# Designing a minibinder against archease

How does a small helical protein recognize a surface that mixes charges with exposed hydrophobic groups? The site considered here, on the protein archease, includes a helix bearing acidic, basic and nonpolar side chains, along with nearby strands and loops. Covering it displaces water, and every polar group that is buried needs a new partner.

All structures and binding outcomes here are predictions from a modelled interface, and none is a measurement.

Target sequence: MKTYELIDHTADVGVKAYGKTISEAFENAAKGMFDIITDSSEIENIGQYIIELEAPDLEQLLVDFLSDLLFLNSAKNLVFGFFKVELDEKNNKLAAKIFGEKFNISKHKAGAEIKAVTYHMLEVKNKKPFHVQVLFDI

Starting binder, 85 residues: SKEEERRDDARKAIINGIGRYYRIKKYALDLTLERAMEFTGKLFTKLAEAVKKVENDPELAPLLKEAREVLGKREELEEELKALQ

## The binder's first helix

Problem: What does Lys12Arg/Arg23Phe/Tyr27Ala do to the starting binder? Lys12 grazes target Asp137. Arg23 forms salt bridges with target Asp64 and Asp68 and lies against Ser67 and Phe71. Tyr27 hydrogen-bonds to target Asp68 and rests on Phe71 and Leu72.

Solution: The variant is less likely to bind, by the model, so the starting design stays. It has no reliable placement on the target. Losing partners for target Asp68 is a plausible cause, but the substitutions cannot be judged separately here.

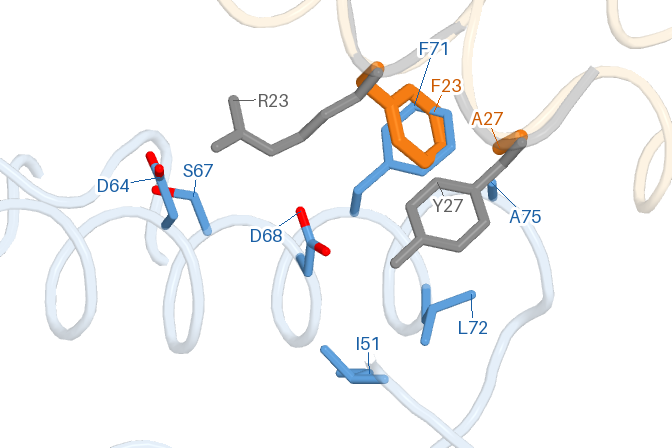
Arg23Phe/Tyr27Ala overlaid on the earlier pose, with old side chains gray, new ones orange and target residues, including Asp64, Asp68 and Phe71, blue. Dashes in these pictures mark polar contacts in a single prediction; the description keeps to bonds found in a majority of the models.

Problem: What if Lys12Glu reverses the charge of the binder lysine that brushes target Asp137?

Solution: This is predicted to strengthen binding, and it is carried forward. Glu12 settles against target Thr118, while binder Arg20 loses its hydrogen bond to target Ser74. The new packing may help, though the contacts do not fully explain the gain.

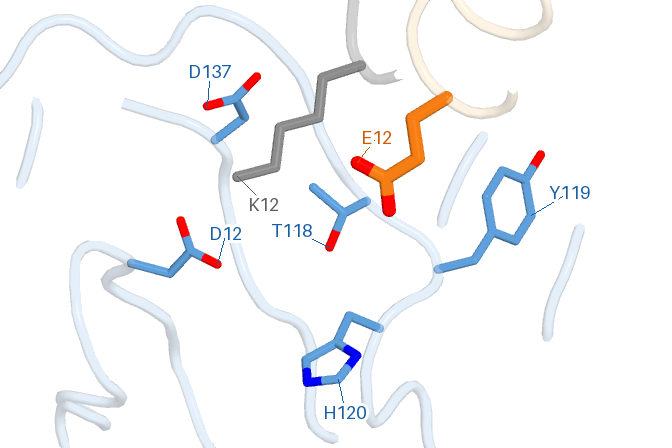
Lys12Glu with target Thr118, Tyr119, His120 and Asp137.

Problem: How does a similar reversal, Arg23Glu, fare where the binder's arginine pairs with target Asp64 and Asp68?

Solution: The predicted effect is strongly negative, and no dependable pose emerges. A carboxylate facing these aspartates probably turns attraction into repulsion.

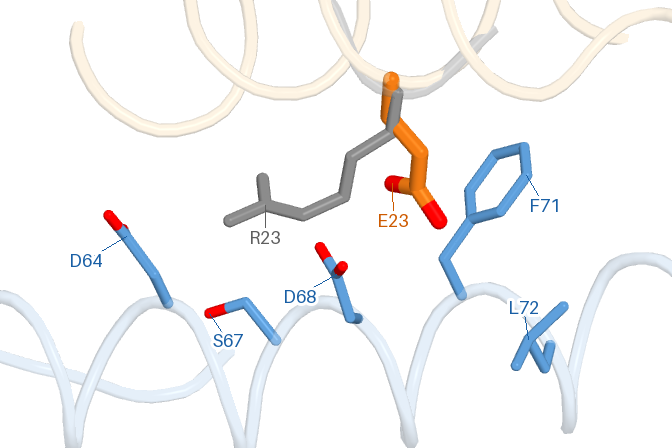
Arg23Glu superimposed on the earlier pose, near target Asp64, Asp68 and Phe71.

Problem: In the best design so far, binder Lys26 forms a salt bridge with target Asp68 and a hydrogen bond to the backbone of target Glu52. What follows from Lys26Glu?

Solution: Binding is predicted to weaken greatly, and the binder's position becomes uncertain. Glutamate would likely repel the aspartate, and it cannot donate the hydrogen bond.

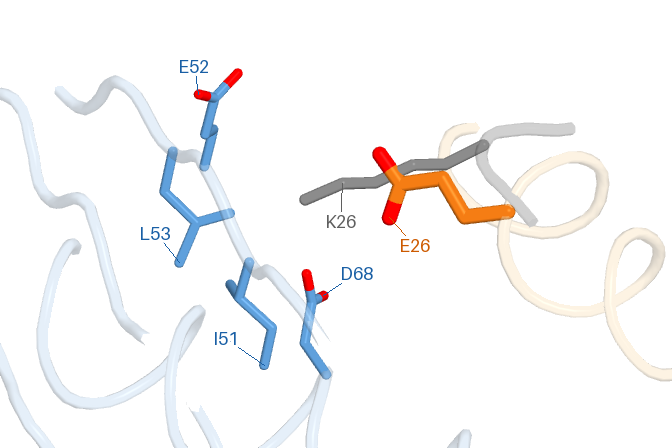
Lys26Glu overlaid on the earlier pose beside target Glu52 and Asp68.

Problem: What about Lys26His, which offers target Glu52 and Asp68 an imidazole in place of the binder's amine?

Solution: By the model, this variant is also far less likely to bind, and its contacts cannot be assigned with confidence. Histidine is shorter and mostly neutral, so it may lack both the reach and the charge.

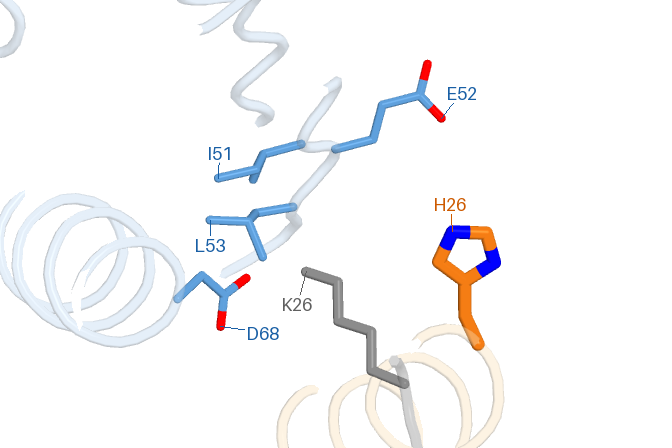
Lys26His with target Ile51, Glu52, Leu53 and Asp68.

Problem: Arg23Asn puts a neutral amide where the binder meets target Asp64, Ser67, Asp68 and Phe71. Which way does the prediction move?

Solution: Predicted binding falls sharply, with no well-defined complex. Asparagine can form hydrogen bonds, but it cannot replace the salt bridges and is probably too short to preserve the packing.

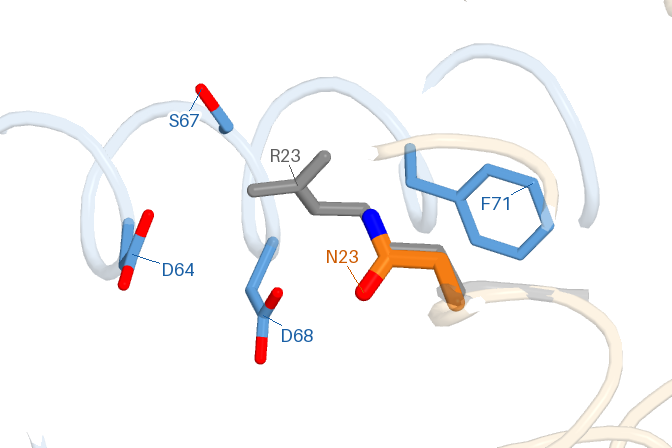
Arg23Asn placed on the earlier pose, with target Asp64, Ser67, Asp68 and Phe71.

Problem: Binder Arg23 touches the ring of target Phe71 as well as the aspartates. What does Arg23Phe do alone?

Solution: It has a large negative predicted effect, and the model finds no convincing arrangement. Any aromatic contact apparently fails to repay the lost charge pairing. Arg23 stays.

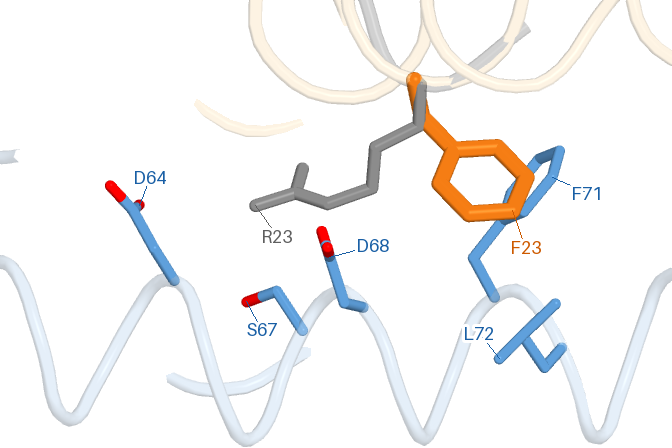
Arg23Phe overlaid on the earlier pose near target Asp68, Phe71 and Leu72.

## Around target Phe71, Ala75 and Lys76

Problem: Consider Lys26Phe/Leu31Gln/Phe39Trp. Binder Lys26 links target Glu52 and Asp68, Leu31 in the binder's loop touches target Ala75, and Phe39 on its second helix covers target Ser74 and Ala75. What should we expect?

Solution: The combination is predicted to weaken binding greatly and yields no trustworthy pose. Given the earlier trials, losing Lys26 could be enough, so the effects of Gln31 and Trp39 remain unknown.

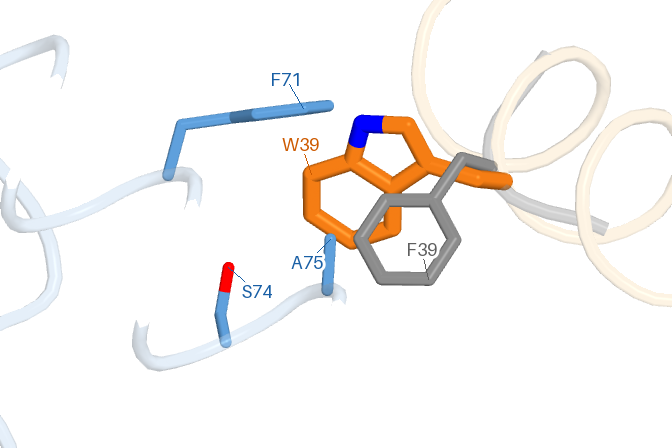
Phe39Trp superimposed on the earlier pose beside target Phe71, Ser74 and Ala75.

Problem: How does Arg23Tyr/Ile24Val/Phe39Val compare? It replaces the binder's partner for target Asp64 and Asp68, trims Ile24 against target Phe71, and shrinks Phe39 over target Ser74 and Ala75.

Solution: The model makes binding much less likely and leaves the geometry unresolved. Lost salt bridges and reduced nonpolar contact may both contribute.

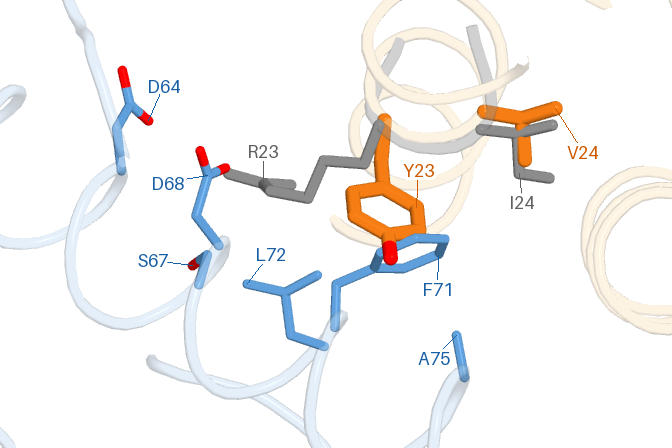
Arg23Tyr/Ile24Val laid over the earlier pose, with target Asp64, Asp68 and Phe71.

Problem: Arg35, on the binder's second helix, hydrogen-bonds to the backbone of target Ser74 and Ala75. What happens with Arg35Glu?

Solution: The predicted effect is strongly positive, and Glu35 joins Glu12 in the best design so far. It lies against target Lys76 and forms a salt bridge with it, which suggests that an acid suits this spot better than another positive charge.

Other contacts shift too. Binder Arg20 leaves target Phe71 and hydrogen-bonds to the backbone of target Lys115, while binder Leu31 reaches Phe71. Binder Asp30 trades its packing against target Lys76 for a hydrogen bond through its own backbone.

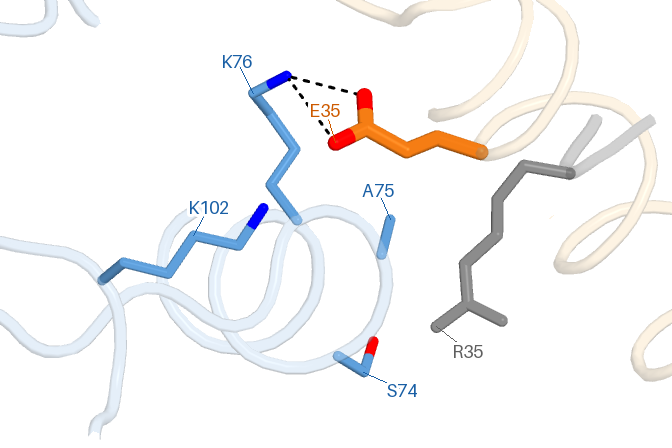
Arg35Glu with target Ser74, Ala75, Lys76 and Lys102.

Problem: Asp30Glu lengthens the binder residue whose backbone bonds to target Lys76. Does the extra methylene matter?

Solution: Predicted binding is essentially unchanged, and Asp30 is kept. Glu30 makes the same hydrogen bond, presumably because a backbone contact depends little on side-chain length.

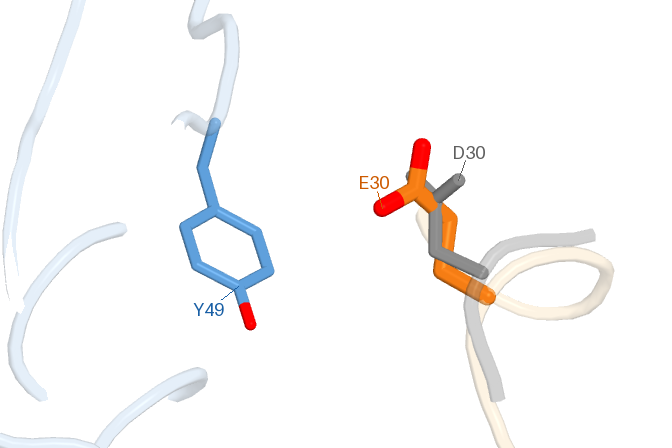
Asp30Glu with target Tyr49.

## Target Glu52, Asp68 and the adjoining helix face

Problem: Lys26Arg keeps a positive charge where the binder meets target Asp68 and the backbone of target Glu52. How does it fare?

Solution: It is predicted to weaken binding by a wide margin. Arg26 retains the salt bridge but loses the backbone hydrogen bond. Taken with glutamate and histidine, this suggests that the position needs lysine's geometry as well as its charge.

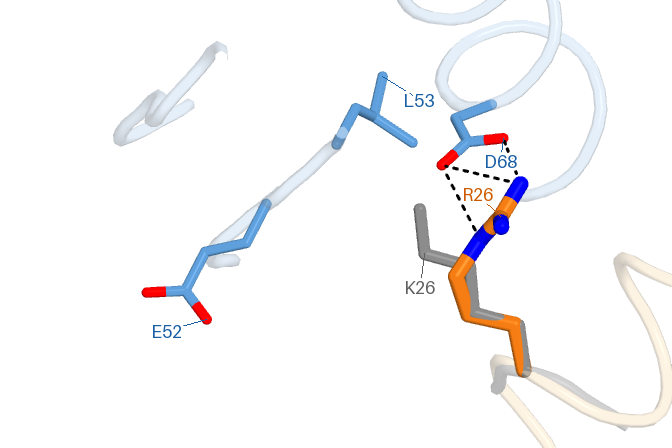
Lys26Arg with target Glu52, Leu53 and Asp68.

Problem: What comes of Lys26Tyr/Glu35Tyr/Phe39Pro? Binder Lys26 contacts target Glu52 and Asp68, Glu35 pairs with target Lys76, and Phe39 now rests on target Phe71, Ser74 and Ala75.

Solution: The variant is far less likely to bind, by the model, which cannot place it securely. Charge pairs are removed and proline may distort the second helix, but the blame cannot be apportioned.

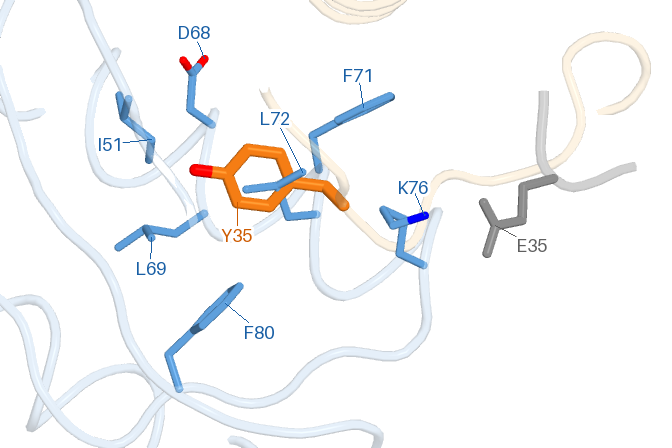
Glu35Tyr overlaid on the earlier pose, with target residues including Phe71, Leu72 and Lys76.

## Target Asp12, Asp137 and the Tyr119 loop

Problem: On the binder's first helix, Asp8 and Asp9 make no lasting target contact, while Arg20 bonds to the backbone of target Lys115. What does Asp8Arg/Asp9Arg/Arg20Asn do?

Solution: It is predicted to strengthen binding greatly, and all three substitutions are carried forward. Arg8 forms a salt bridge with target Asp12 and leans on target His120, Arg9 pairs with target Asp12 and Asp137, and Asn20 only skims target Phe71. Binder Glu12 gains packing and a hydrogen bond to the backbone at target Tyr119, although binder Glu5 comes near the like charge of target Asp12. Matching this acidic patch with positive charges is the likely benefit, but no substitution is tested alone.

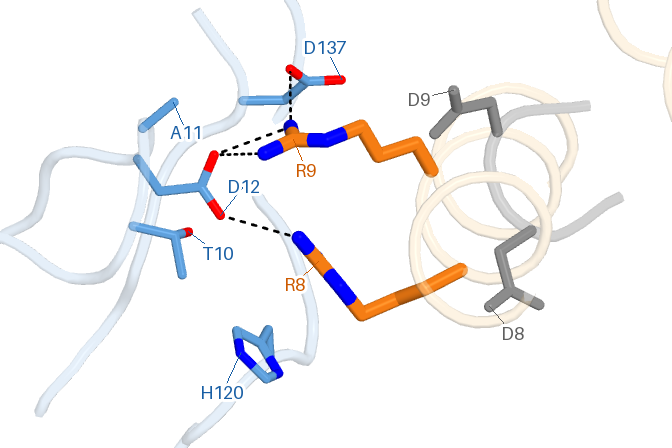
Asp8Arg/Asp9Arg with target Asp12, His120 and Asp137.

Problem: Binder Glu12 sits against target Thr118 and Tyr119, Asn20 grazes target Phe71, and Phe39 covers target Phe71, Ser74 and Ala75. Where does Glu12Gln/Asn20Gln/Phe39Glu lead?

Solution: The predicted effect is strongly negative, even though hydrogen bonds are added. Gln12 keeps the old contacts and also bonds to the backbone of target Val117, binder Glu39 and Lys42 bond to target Ser74, and Gln20 still scarcely meets target Phe71. Binder Glu5 is no longer close to target Asp12, but Arg8 loses its salt bridge there, and Arg9 loses its bridge to target Asp137. Those losses, plus the cost of holding a carboxylate against target Phe71 and Ala75, may outweigh the gains.

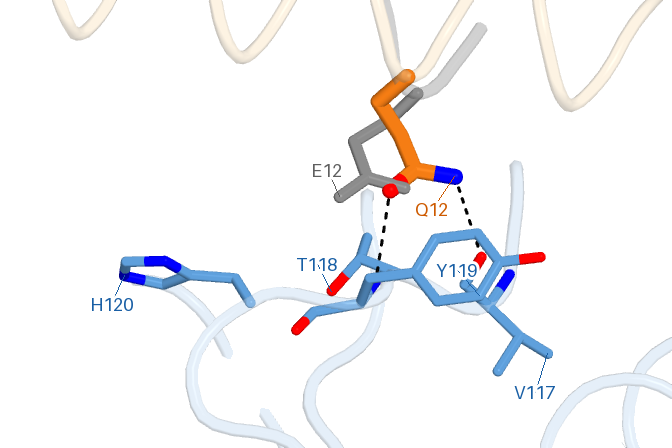
Glu12Gln with target Val117, Thr118, Tyr119 and His120.

## Side chains facing target Phe71

Problem: Phe39Tyr adds a hydroxyl to the binder ring lying over target Phe71, Ser74 and Ala75. What is the effect?

Solution: By the model, binding is about as likely as before, so Phe39 remains. Tyrosine touches the same residues, suggesting that the ring does the work.

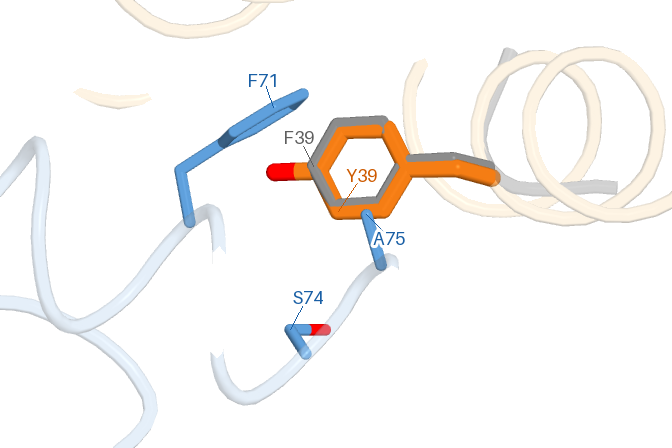
Phe39Tyr with target Phe71, Ser74 and Ala75.

Problem: What about Arg8Ser/Arg23Tyr/Ile24Trp? Binder Arg8 engages target Asp12 and His120, Arg23 pairs with target Asp64 and Asp68, and Ile24 touches target Phe71.

Solution: Predicted binding drops steeply, and no credible pose is found. Removing the arginines probably costs attraction at both acidic patches, and tryptophan may crowd the interface, though their shares are unknown.

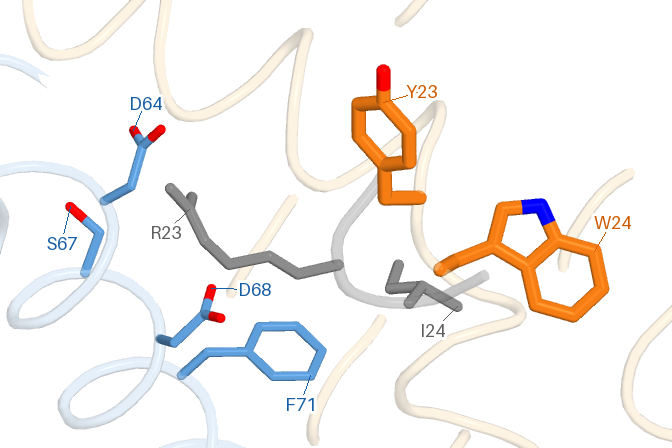
Arg23Tyr/Ile24Trp superimposed on the earlier pose, with target Asp64, Ser67, Asp68 and Phe71.

## The whole interface

The best design overall carries Asp8Arg/Asp9Arg/Lys12Glu/Arg20Asn/Arg35Glu. It has a confidently modelled interface and is predicted to be far more likely to bind than the starting design.

Final sequence: SKEEERRRRAREAIINGIGNYYRIKKYALDLTLEEAMEFTGKLFTKLAEAVKKVENDPELAPLLKEAREVLGKREELEEELKALQ

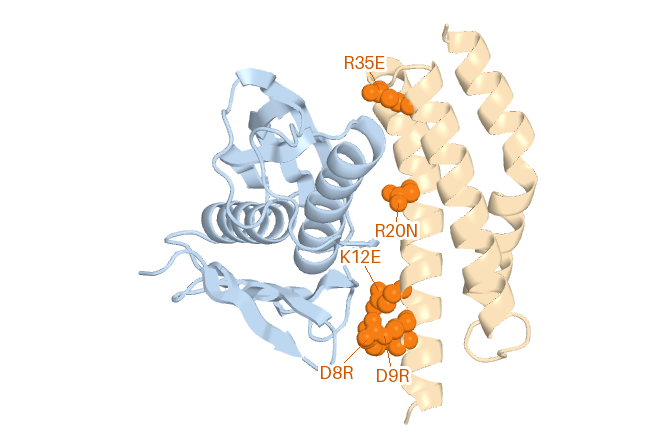
The final complex, with the target pale blue, the binder pale orange and side chains that differ from the start as orange spheres.

What does archease want from a binder? The predictions favor charges matched patch by patch: arginine at binder position 23 for target Asp64 and Asp68, lysine at 26 for target Asp68 and the Glu52 backbone, and glutamate at 35 for target Lys76. They also favor arginines at 8 and 9 facing target Asp12 and Asp137, introduced together with Asn20, and glutamate at 12 against target Thr118 and Tyr119.

Around target Phe71, the favored design keeps binder Ile24, Tyr27 and an aromatic ring at 39, where phenylalanine and tyrosine do about equally well. Positions 24 and 27 are never varied alone, so their value is inferred from their contacts.

The predictions argue against replacing binder Arg23 or Lys26, even with arginine at 26, and against combinations that add hydrogen bonds while giving up salt bridges and nonpolar cover.